# Reshaping a minibinder against a Saprospira esterase

The target is an esterase from Saprospira.

Target sequence: MRVKLPLAKRYPFETPLSIRVNDLNYGNHLSNDRFLTLAHEARMRFFALLGYKETDFAGEDLIMSDAAQMFLAEGFWGQEIVIQIAVGDIYSLGFDLHYRFLRPEDQQEMARIKTALLCYNYQAKKLVRLPKEAAEKLEKYQGF

Starting binder sequence: MFRYYIDKDGELADEGELDAKNWEEARKEAVEAAKAYGPDPKLFVSQDQPQAQRIYSDGMVVHNANEQ

Folding the sequences together gives this model.
């Protein structure tokens, strides 16, 4: 099965990041598994902009149910990148985030990533509803 | 213990406990429960541990990615 991720119409949030030595494989390329790690950093910055943490997302904890990645171009040590985020679907238990990795010098698209994030209550040991406050904030950053 | 959750058009239309003993059984039971809600509901399964999966209509399941 081939992974296909749509390009959002807009990406309301973006953040710059630098590729570090720990992000490289032996060939001095950004390792494919490191894209999710970089997406995680960008996601935490986005949540902080909303006033939230993954462990206090309007009072709930978040877990990830799934992720998908498209790798489009390689990254190298010393490069700056920009990670753009658009909120995708917002549903009763959580929401999707779409990430676009760009090389700003030539606007080369490096990767697209989607993560699905769900609200989980550790005491009740179950998924719980995304708080209305959080859904309203997320709607302002939808890009589809 | 496993639980299922059905989101239809942005609303949590159903949820419940499953008798399943493992993820394979839980996914099969959840798919069966979702049949009452027509095409393309969003279907989720969770466990007593902080792990959850979304079951897509094409049968593809992407494993829970624990980032920590």
């Amino acid at each position: 099965m081939r992974v296909k991720l749509p390009l959002a119409k807009r990406y309301p949030f973006e953040t710059p990041l630098s590729i570090r030595v720990n992000d490289l494989n032996y060939g001095n390329h950004l390792s494919n598994d490191r894209f999710l790690t970089l997406a995680h950093e960008a996601r935490m910055r986005f949540f902080a902009l909303l006033g939230y943490k993954e462990t206090d997302f309007a009072g709930e904890d978040l877990i990830m149910s799934d992720a998908a990645q498209m790798f489009l171009a390689e990254g190298f040590w010393g490069q700056e990148i920009v990670i753009q985020i658009a909120v995708g679907d917002i549903y009763s238990l959580g929401f999707d985030l779409h990430y676009r990795f760009l090389r700003p010098e030539d606007q080369q698209e490096m990767a697209r990533i989607k993560t699905a994030l769900l609200c989980y209550n550790y005491q009740a040991k179950k998924l719980v509803r995304l708080p209305k406050e959080a859904a309203e904030k997320l709607e302002k950053y939808q890009g589809f | 213990m496993f639980r299922y959750y059905i989101d239809k058009d942005g609303e949590l239309a159903d949820e419940g406990e499953l008798d399943a003993k493992n993820w394979e059984e839980a996914r099969k039971e959840a798919v069966e429960a979702a049949k009452a809600y027509g095409p393309d509901p969003k279907l989720f399964v969770s466990q007593d541990q902080p792990q959850a999966q979304r079951i897509y209509s094409d049968g593809m399941v992407v494993h829970n990615a624990n980032e920590q």

All structures and binding effects here are computed estimates, and none has been tested experimentally.

## Variant 1

What happens when the binder swaps P to G at position 50 and N to F at position 64?

Result: The pair is predicted to be strongly deleterious, so the starting design stays. Loop residue P50 originally rests against target Y120 and Y122, while N64 only grazes the target. The variant cannot be placed reliably; losing proline's packing and rigidity is one possible cause.

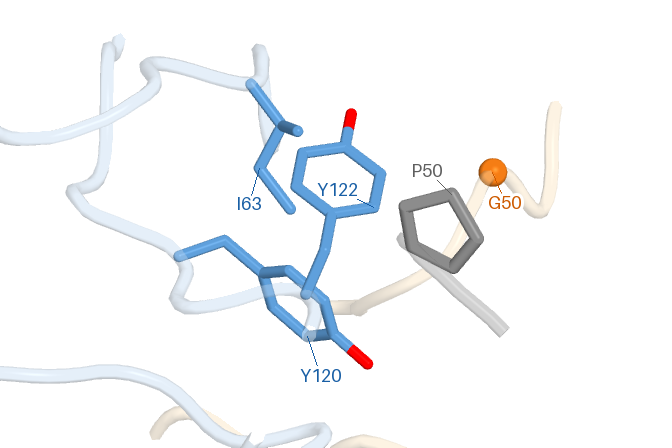
P to G at position 50, overlaid on the earlier pose, with the old side chain gray, the new orange, and target I63, Y120 and Y122 blue. The close-ups each come from a single predicted structure, whose polar contacts are dashed; a bond that most other predictions lack is treated as absent in the text.

## Variant 2

How does Y to E at position 56 fare?

Result: This swap is predicted to be beneficial and is carried forward. The loop tyrosine hydrogen-bonds to target D66 and K114, whereas glutamate makes no lasting contact. The binder shifts, also losing two hydrogen bonds to target Y120 and a contact with L127. These losses do not explain the gain.

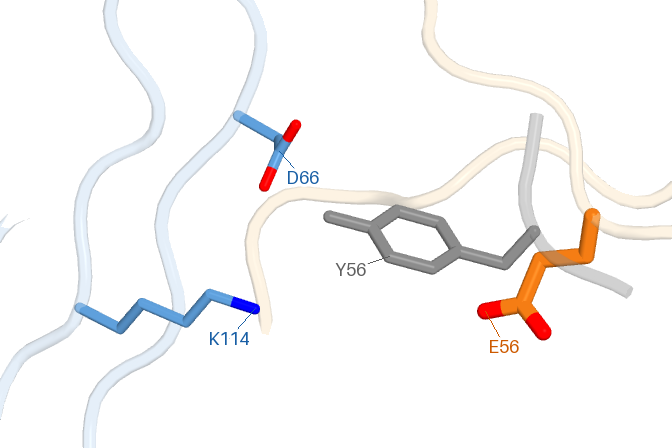
Y to E at position 56, beside target D66 and K114.

## Variant 3

What about L to Q at position 12 with Q to N at position 51?

Result: Predicted to be beneficial, both swaps are kept. Position 12 gives up its packing against target L93 and R129, and position 51 still only brushes target I63. Binder D7 gains contact with target Y91, which may contribute.

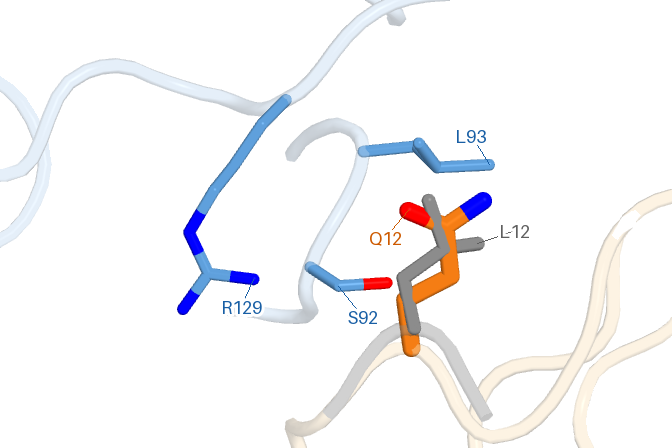
L to Q at position 12, near target S92, L93 and R129.

## Variant 4

What follows from Q to L at position 12 and Q to D at position 47?

Result: The combination is predicted to be beneficial and becomes the best design so far. Leucine again lies against target L93 and R129, and binder D47 grazes target Y120, though three contacts elsewhere disappear. Restored packing may help, but variant 3 improves while losing it, so leucine cannot take the credit.

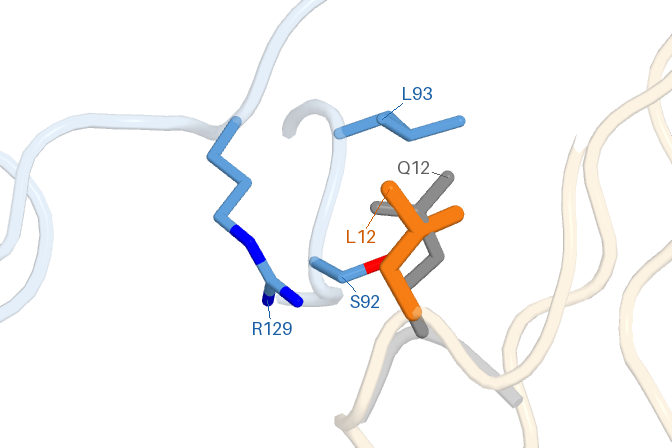
Q to L at position 12, near target S92, L93 and R129.

## Variant 5

How does the design respond to D to H at position 47 and E to R at position 67?

Result: The effect is predicted to be strongly deleterious, and neither swap stays. Position 47 still skims target Y120, while the faint contacts of position 67 move from target Q69, M70 and F71 to I63 and Y122. This suggests a displaced final strand, although both swaps also remove a negative charge.

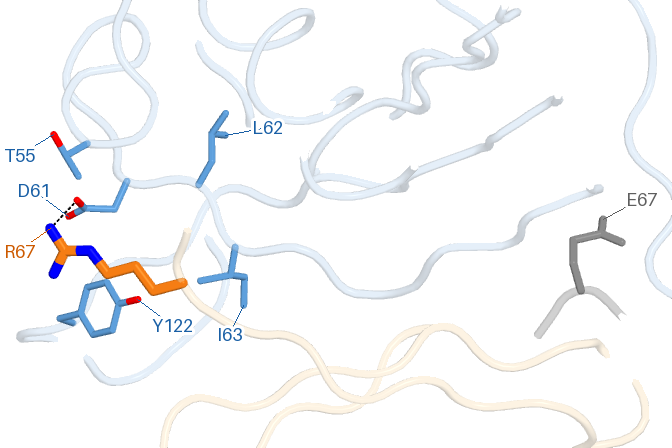
E to R at position 67, with the old binder overlaid on the new pose near target I63 and Y122.

## Variant 6

And D to E at position 47 with N to D at position 64?

Result: This variant is predicted to be deleterious and is dropped. Binder E47 lightly touches target Y120 and K125, while position 64 loses its contact with target D66. Repulsion between the two aspartates is plausible, though that swap is not tested alone.

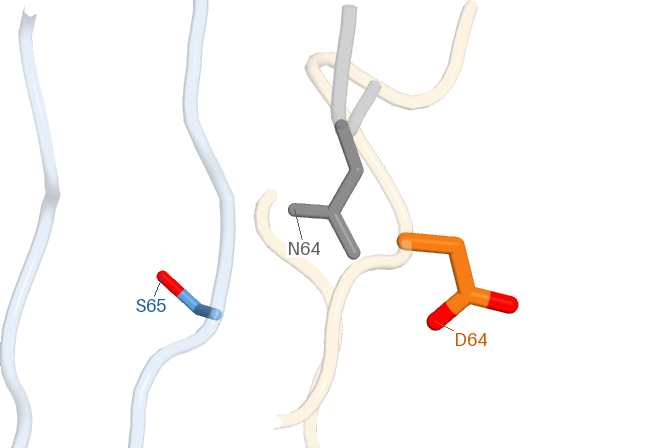
N to D at position 64, with the old binder overlaid on the new pose near target S65.

## Variant 7

What does N to T at position 22 do?

Result: It is predicted to be neutral and is not adopted. Neither side chain at this loop position holds a target contact. A salt bridge appears between binder E11 and target R129, without evident benefit.

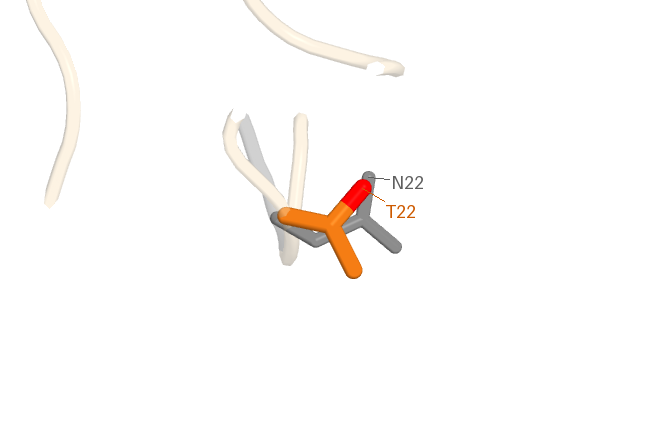
N to T at position 22, with no target residue close enough to draw.

## Variant 8

What comes of R to Q at position 3?

Result: The swap is predicted to be neutral, so arginine remains. On the binder's first strand, R3 lies against target K126 despite their shared positive charge. Glutamine instead hydrogen-bonds to the backbone of target K125, perhaps an even trade for the lost packing.

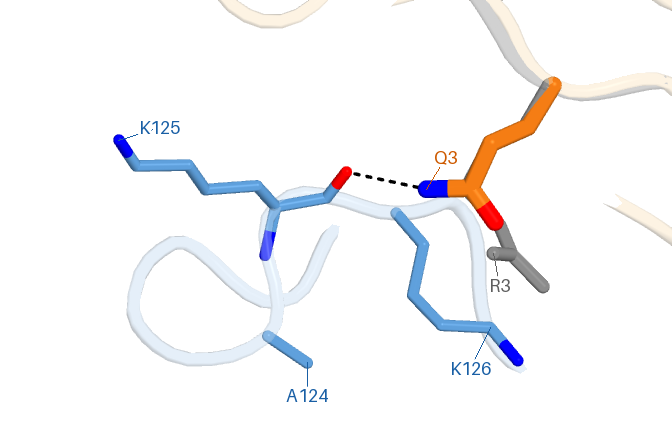
R to Q at position 3, beside target A124, K125 and K126.

## Variant 9

How do G to S at position 10 and E to D at position 11 play out?

Result: Together they are predicted to be neutral and are left behind. Both positions only skim the surface around target S92, before and after, so they probably contribute little.

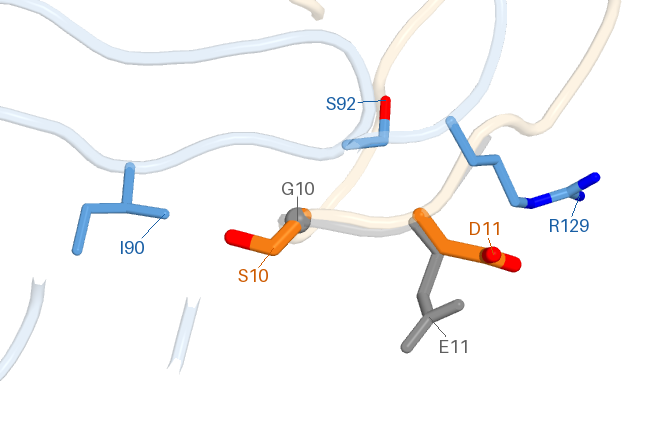
G to S at position 10 and E to D at position 11, near target I90, S92 and R129.

## Variant 10

What if R to E at position 3 accompanies R to Q at position 54?

Result: The outcome is predicted to be deleterious, and both arginines stay. Glutamate might be expected to pair with target K126, yet it makes no stable contact, and arginine's packing is lost. Position 54 still grazes target D66. Opposite charges do not guarantee a salt bridge.

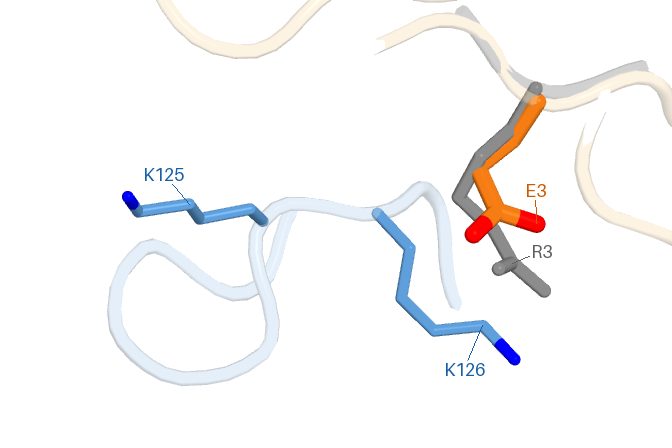
R to E at position 3, beside target K125 and K126.

## Variant 11

Where do Y to I at position 5 and S to Y at position 46 lead?

Result: These swaps are predicted to be deleterious and are discarded. Position 5 loses its contact with target K126 and its hydrogen bond to the L127 backbone, and binder Y46 takes over both. However, binder L12 and F44 leave target L93, and binder E15 loses its salt bridge. Relocating the bulky ring seems to disturb its neighbors.

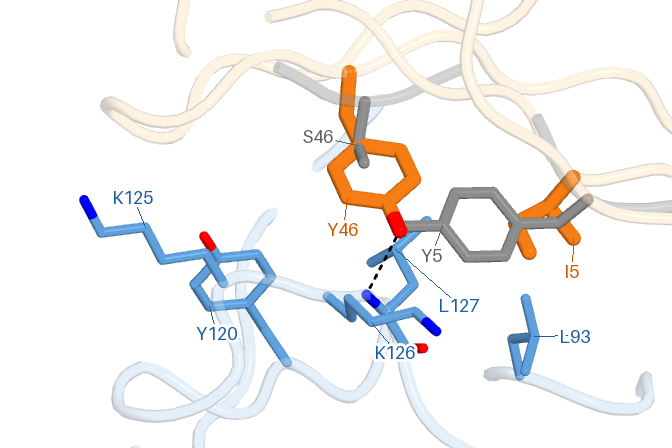
Y to I at position 5 and S to Y at position 46, among target L93, Y120, K126 and L127.

## Variant 12

How does R to Y at position 3 compare?

Result: Tyrosine is predicted to be neutral and is not retained. It keeps the packing against target K126 without the like charge, and the backbone of binder D47 gains a hydrogen bond to target Y120. As in variant 8, relieving the repulsion appears to matter little.

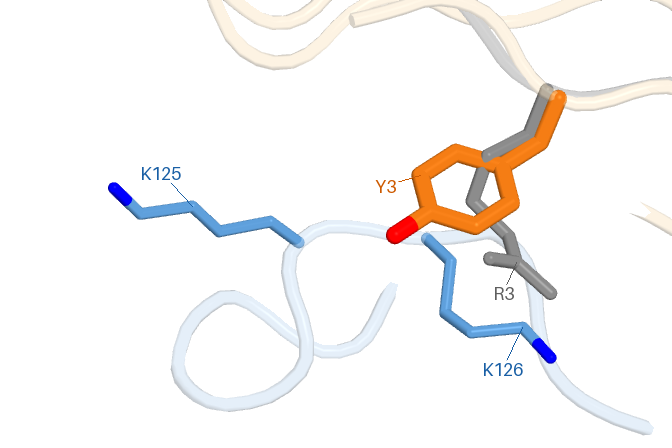
R to Y at position 3, beside target K125 and K126.

## Variant 13

What is the effect of L to I at position 12 with P to L at position 50?

Result: Predicted to be deleterious, the pair is set aside. Isoleucine preserves the contacts with target L93 and R129. Binder L50 still meets target Y120 and Y122 but loses I63, and binder D48 leaves target K125. Two new salt bridges elsewhere do not compensate, suggesting that proline usefully shapes this loop.

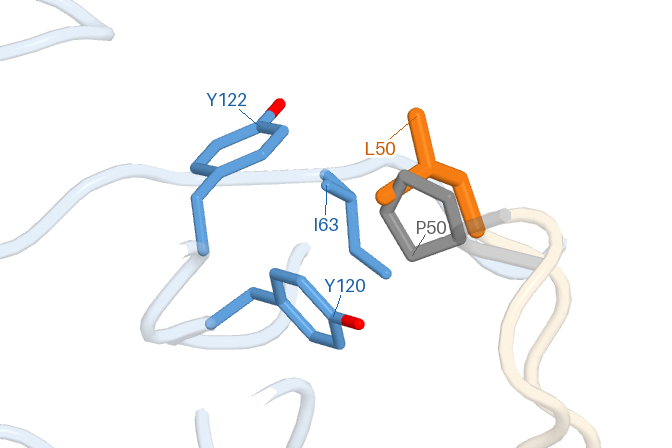
P to L at position 50, near target I63, Y120 and Y122.

## Variant 14

What about L to A at position 12 and E to D at position 15?

Result: The change is predicted to be neutral, leaving the best design so far unaltered. Alanine gives up the packing against target L93 and R129, and the shorter aspartate loses the salt bridge to target K126. These second-strand contacts appear dispensable.

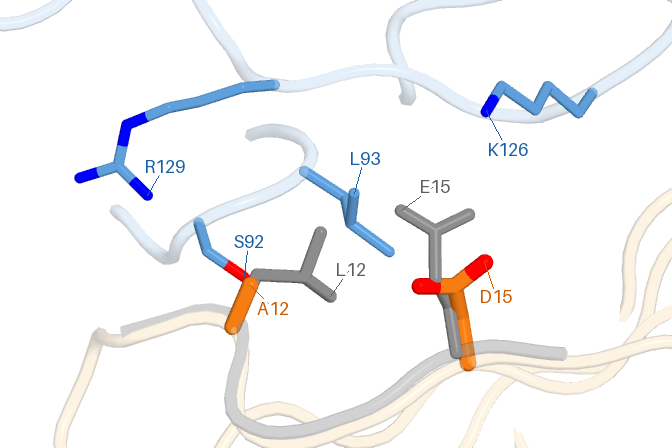
L to A at position 12 and E to D at position 15, near target S92, L93, K126 and R129.

## Variant 15

How do R to T at position 3 and V to I at position 62 fare?

Result: This pairing is predicted to be deleterious and goes no further. Position 3 loses contact with target K126, and loop position 62 with target D66. Since position 3 tolerates several other residues, suspicion leans toward I62, but threonine is not cleared.

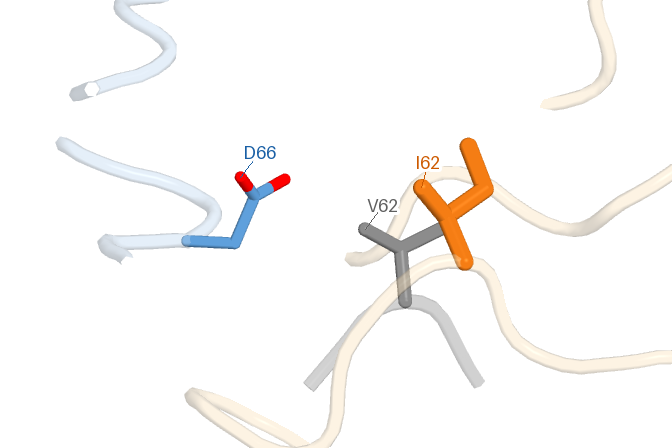
V to I at position 62, beside target D66.

## Variant 16

What happens with F to E at position 44?

Result: This single swap is predicted to be strongly deleterious, so phenylalanine stays. From the binder's third strand, its ring covers target Y91, L93 and L118; glutamate reaches only L93. The likely cost is lost hydrophobic packing, plus a charge placed against a nonpolar patch.

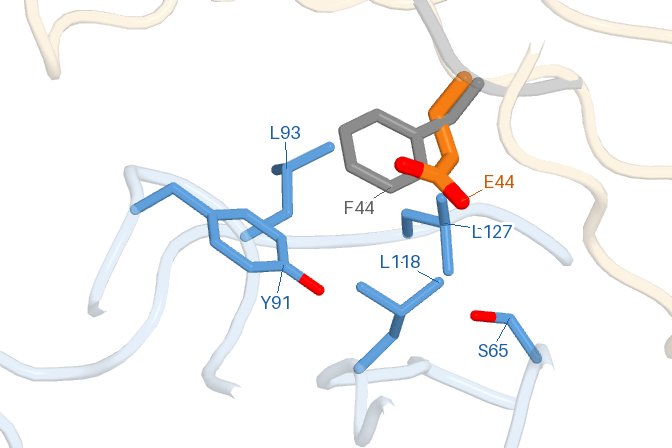
F to E at position 44, among target S65, Y91, L93, L118 and L127.

## Variant 17

What do R to I at position 3 and L to I at position 12 bring?

Result: They are predicted to be neutral and are not kept. Binder I3 only brushes target K125 and K126, while binder I12 maintains leucine's contacts. This tolerance points to the proline swap as the likelier problem in variant 13.

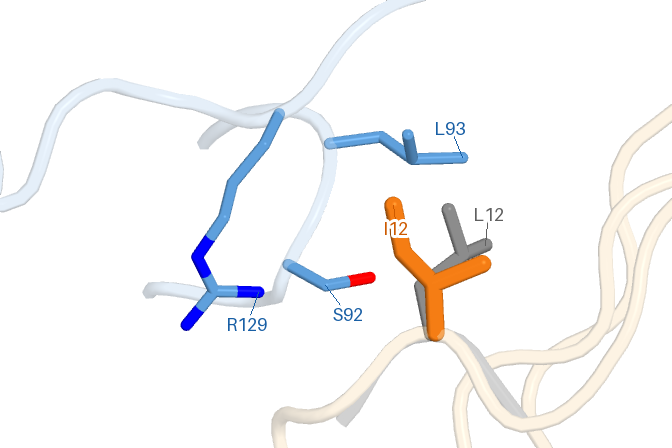
L to I at position 12, near target S92, L93 and R129.

## Variant 18

And Y to Q at position 5 with A to L at position 65?

Result: The variant is predicted to be strongly deleterious and is rejected. Glutamine keeps the contacts with target L93 and L127, including the hydrogen bond, but loses K126. Position 65 trades packing against target V3 for a faint touch on A67, and the binder shifts. The missing ring, the added bulk at 65, or both may be responsible.

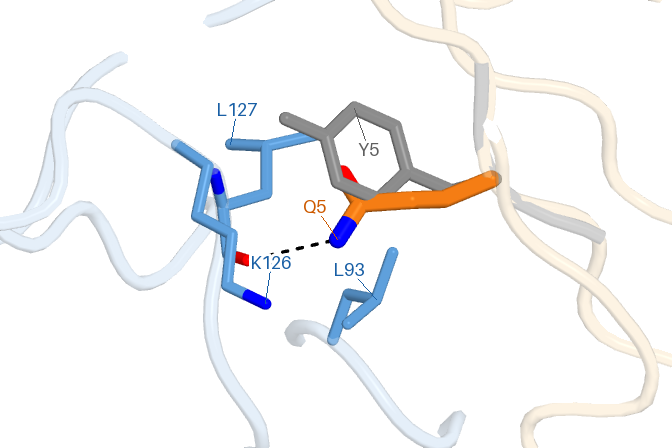
Y to Q at position 5, beside target L93, K126 and L127.

## Variant 19

What follows from N to Q at position 51 and H to G at position 63?

Result: The pair is predicted to be beneficial and is adopted. Position 51 has no lasting target contact either way, and loop position 63 still only grazes target D66 and A67. Glycine may ease the turn into the final strand, but the contacts offer no explanation.

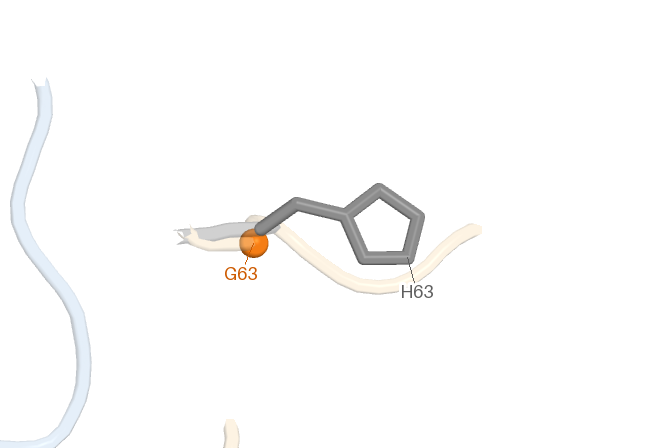
H to G at position 63, with no target residue close enough to draw.

## What this target asks of a binder

Variant 19 is the overall best, predicted to be far better than the start. Its net swaps are Q to D at position 47, Y to E at position 56 and H to G at position 63.

Final binder sequence: MFRYYIDKDGELADEGELDAKNWEEARKEAVEAAKAYGPDPKLFVSDDQPQAQRIESDGMVVGNANEQ

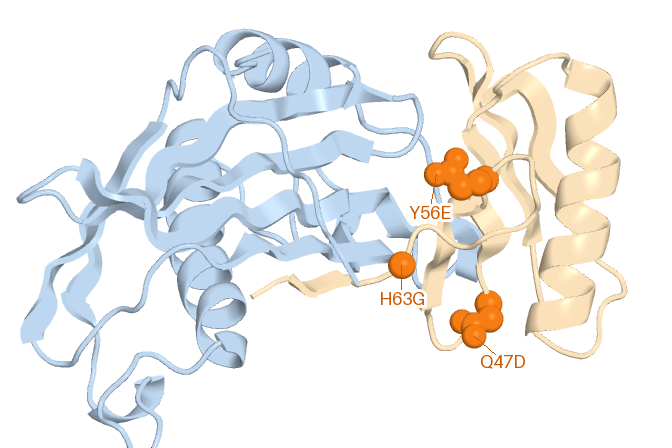
The final complex, with the target pale blue, the binder pale orange and side chains that differ from the start as orange spheres.

The predictions favor preserving a nonpolar center. The clearest case is binder F44, an aromatic ring against target Y91, L93 and L118. Paired swaps also support tyrosine at 5 against target L93, K126 and L127, a small residue at 46, and proline at 50 against target I63, Y120 and Y122.

In the final model, binder A65 and E67 form backbone hydrogen bonds with target A67, Q69 and F71, pairing strand with strand. Around this stretch, the predictions favor V62, G63, N64, a small A65 and an acidic E67, though none is tested alone. They also prefer glutamate to tyrosine at 56, while binder positions 3 and 12 accept several kinds of side chain.

The predictions argue against an acid at 44 and, less certainly, against removing the rings at 5 and 50, adding bulk at 46 or 65, placing an acid at 64 or reversing the charge at 67.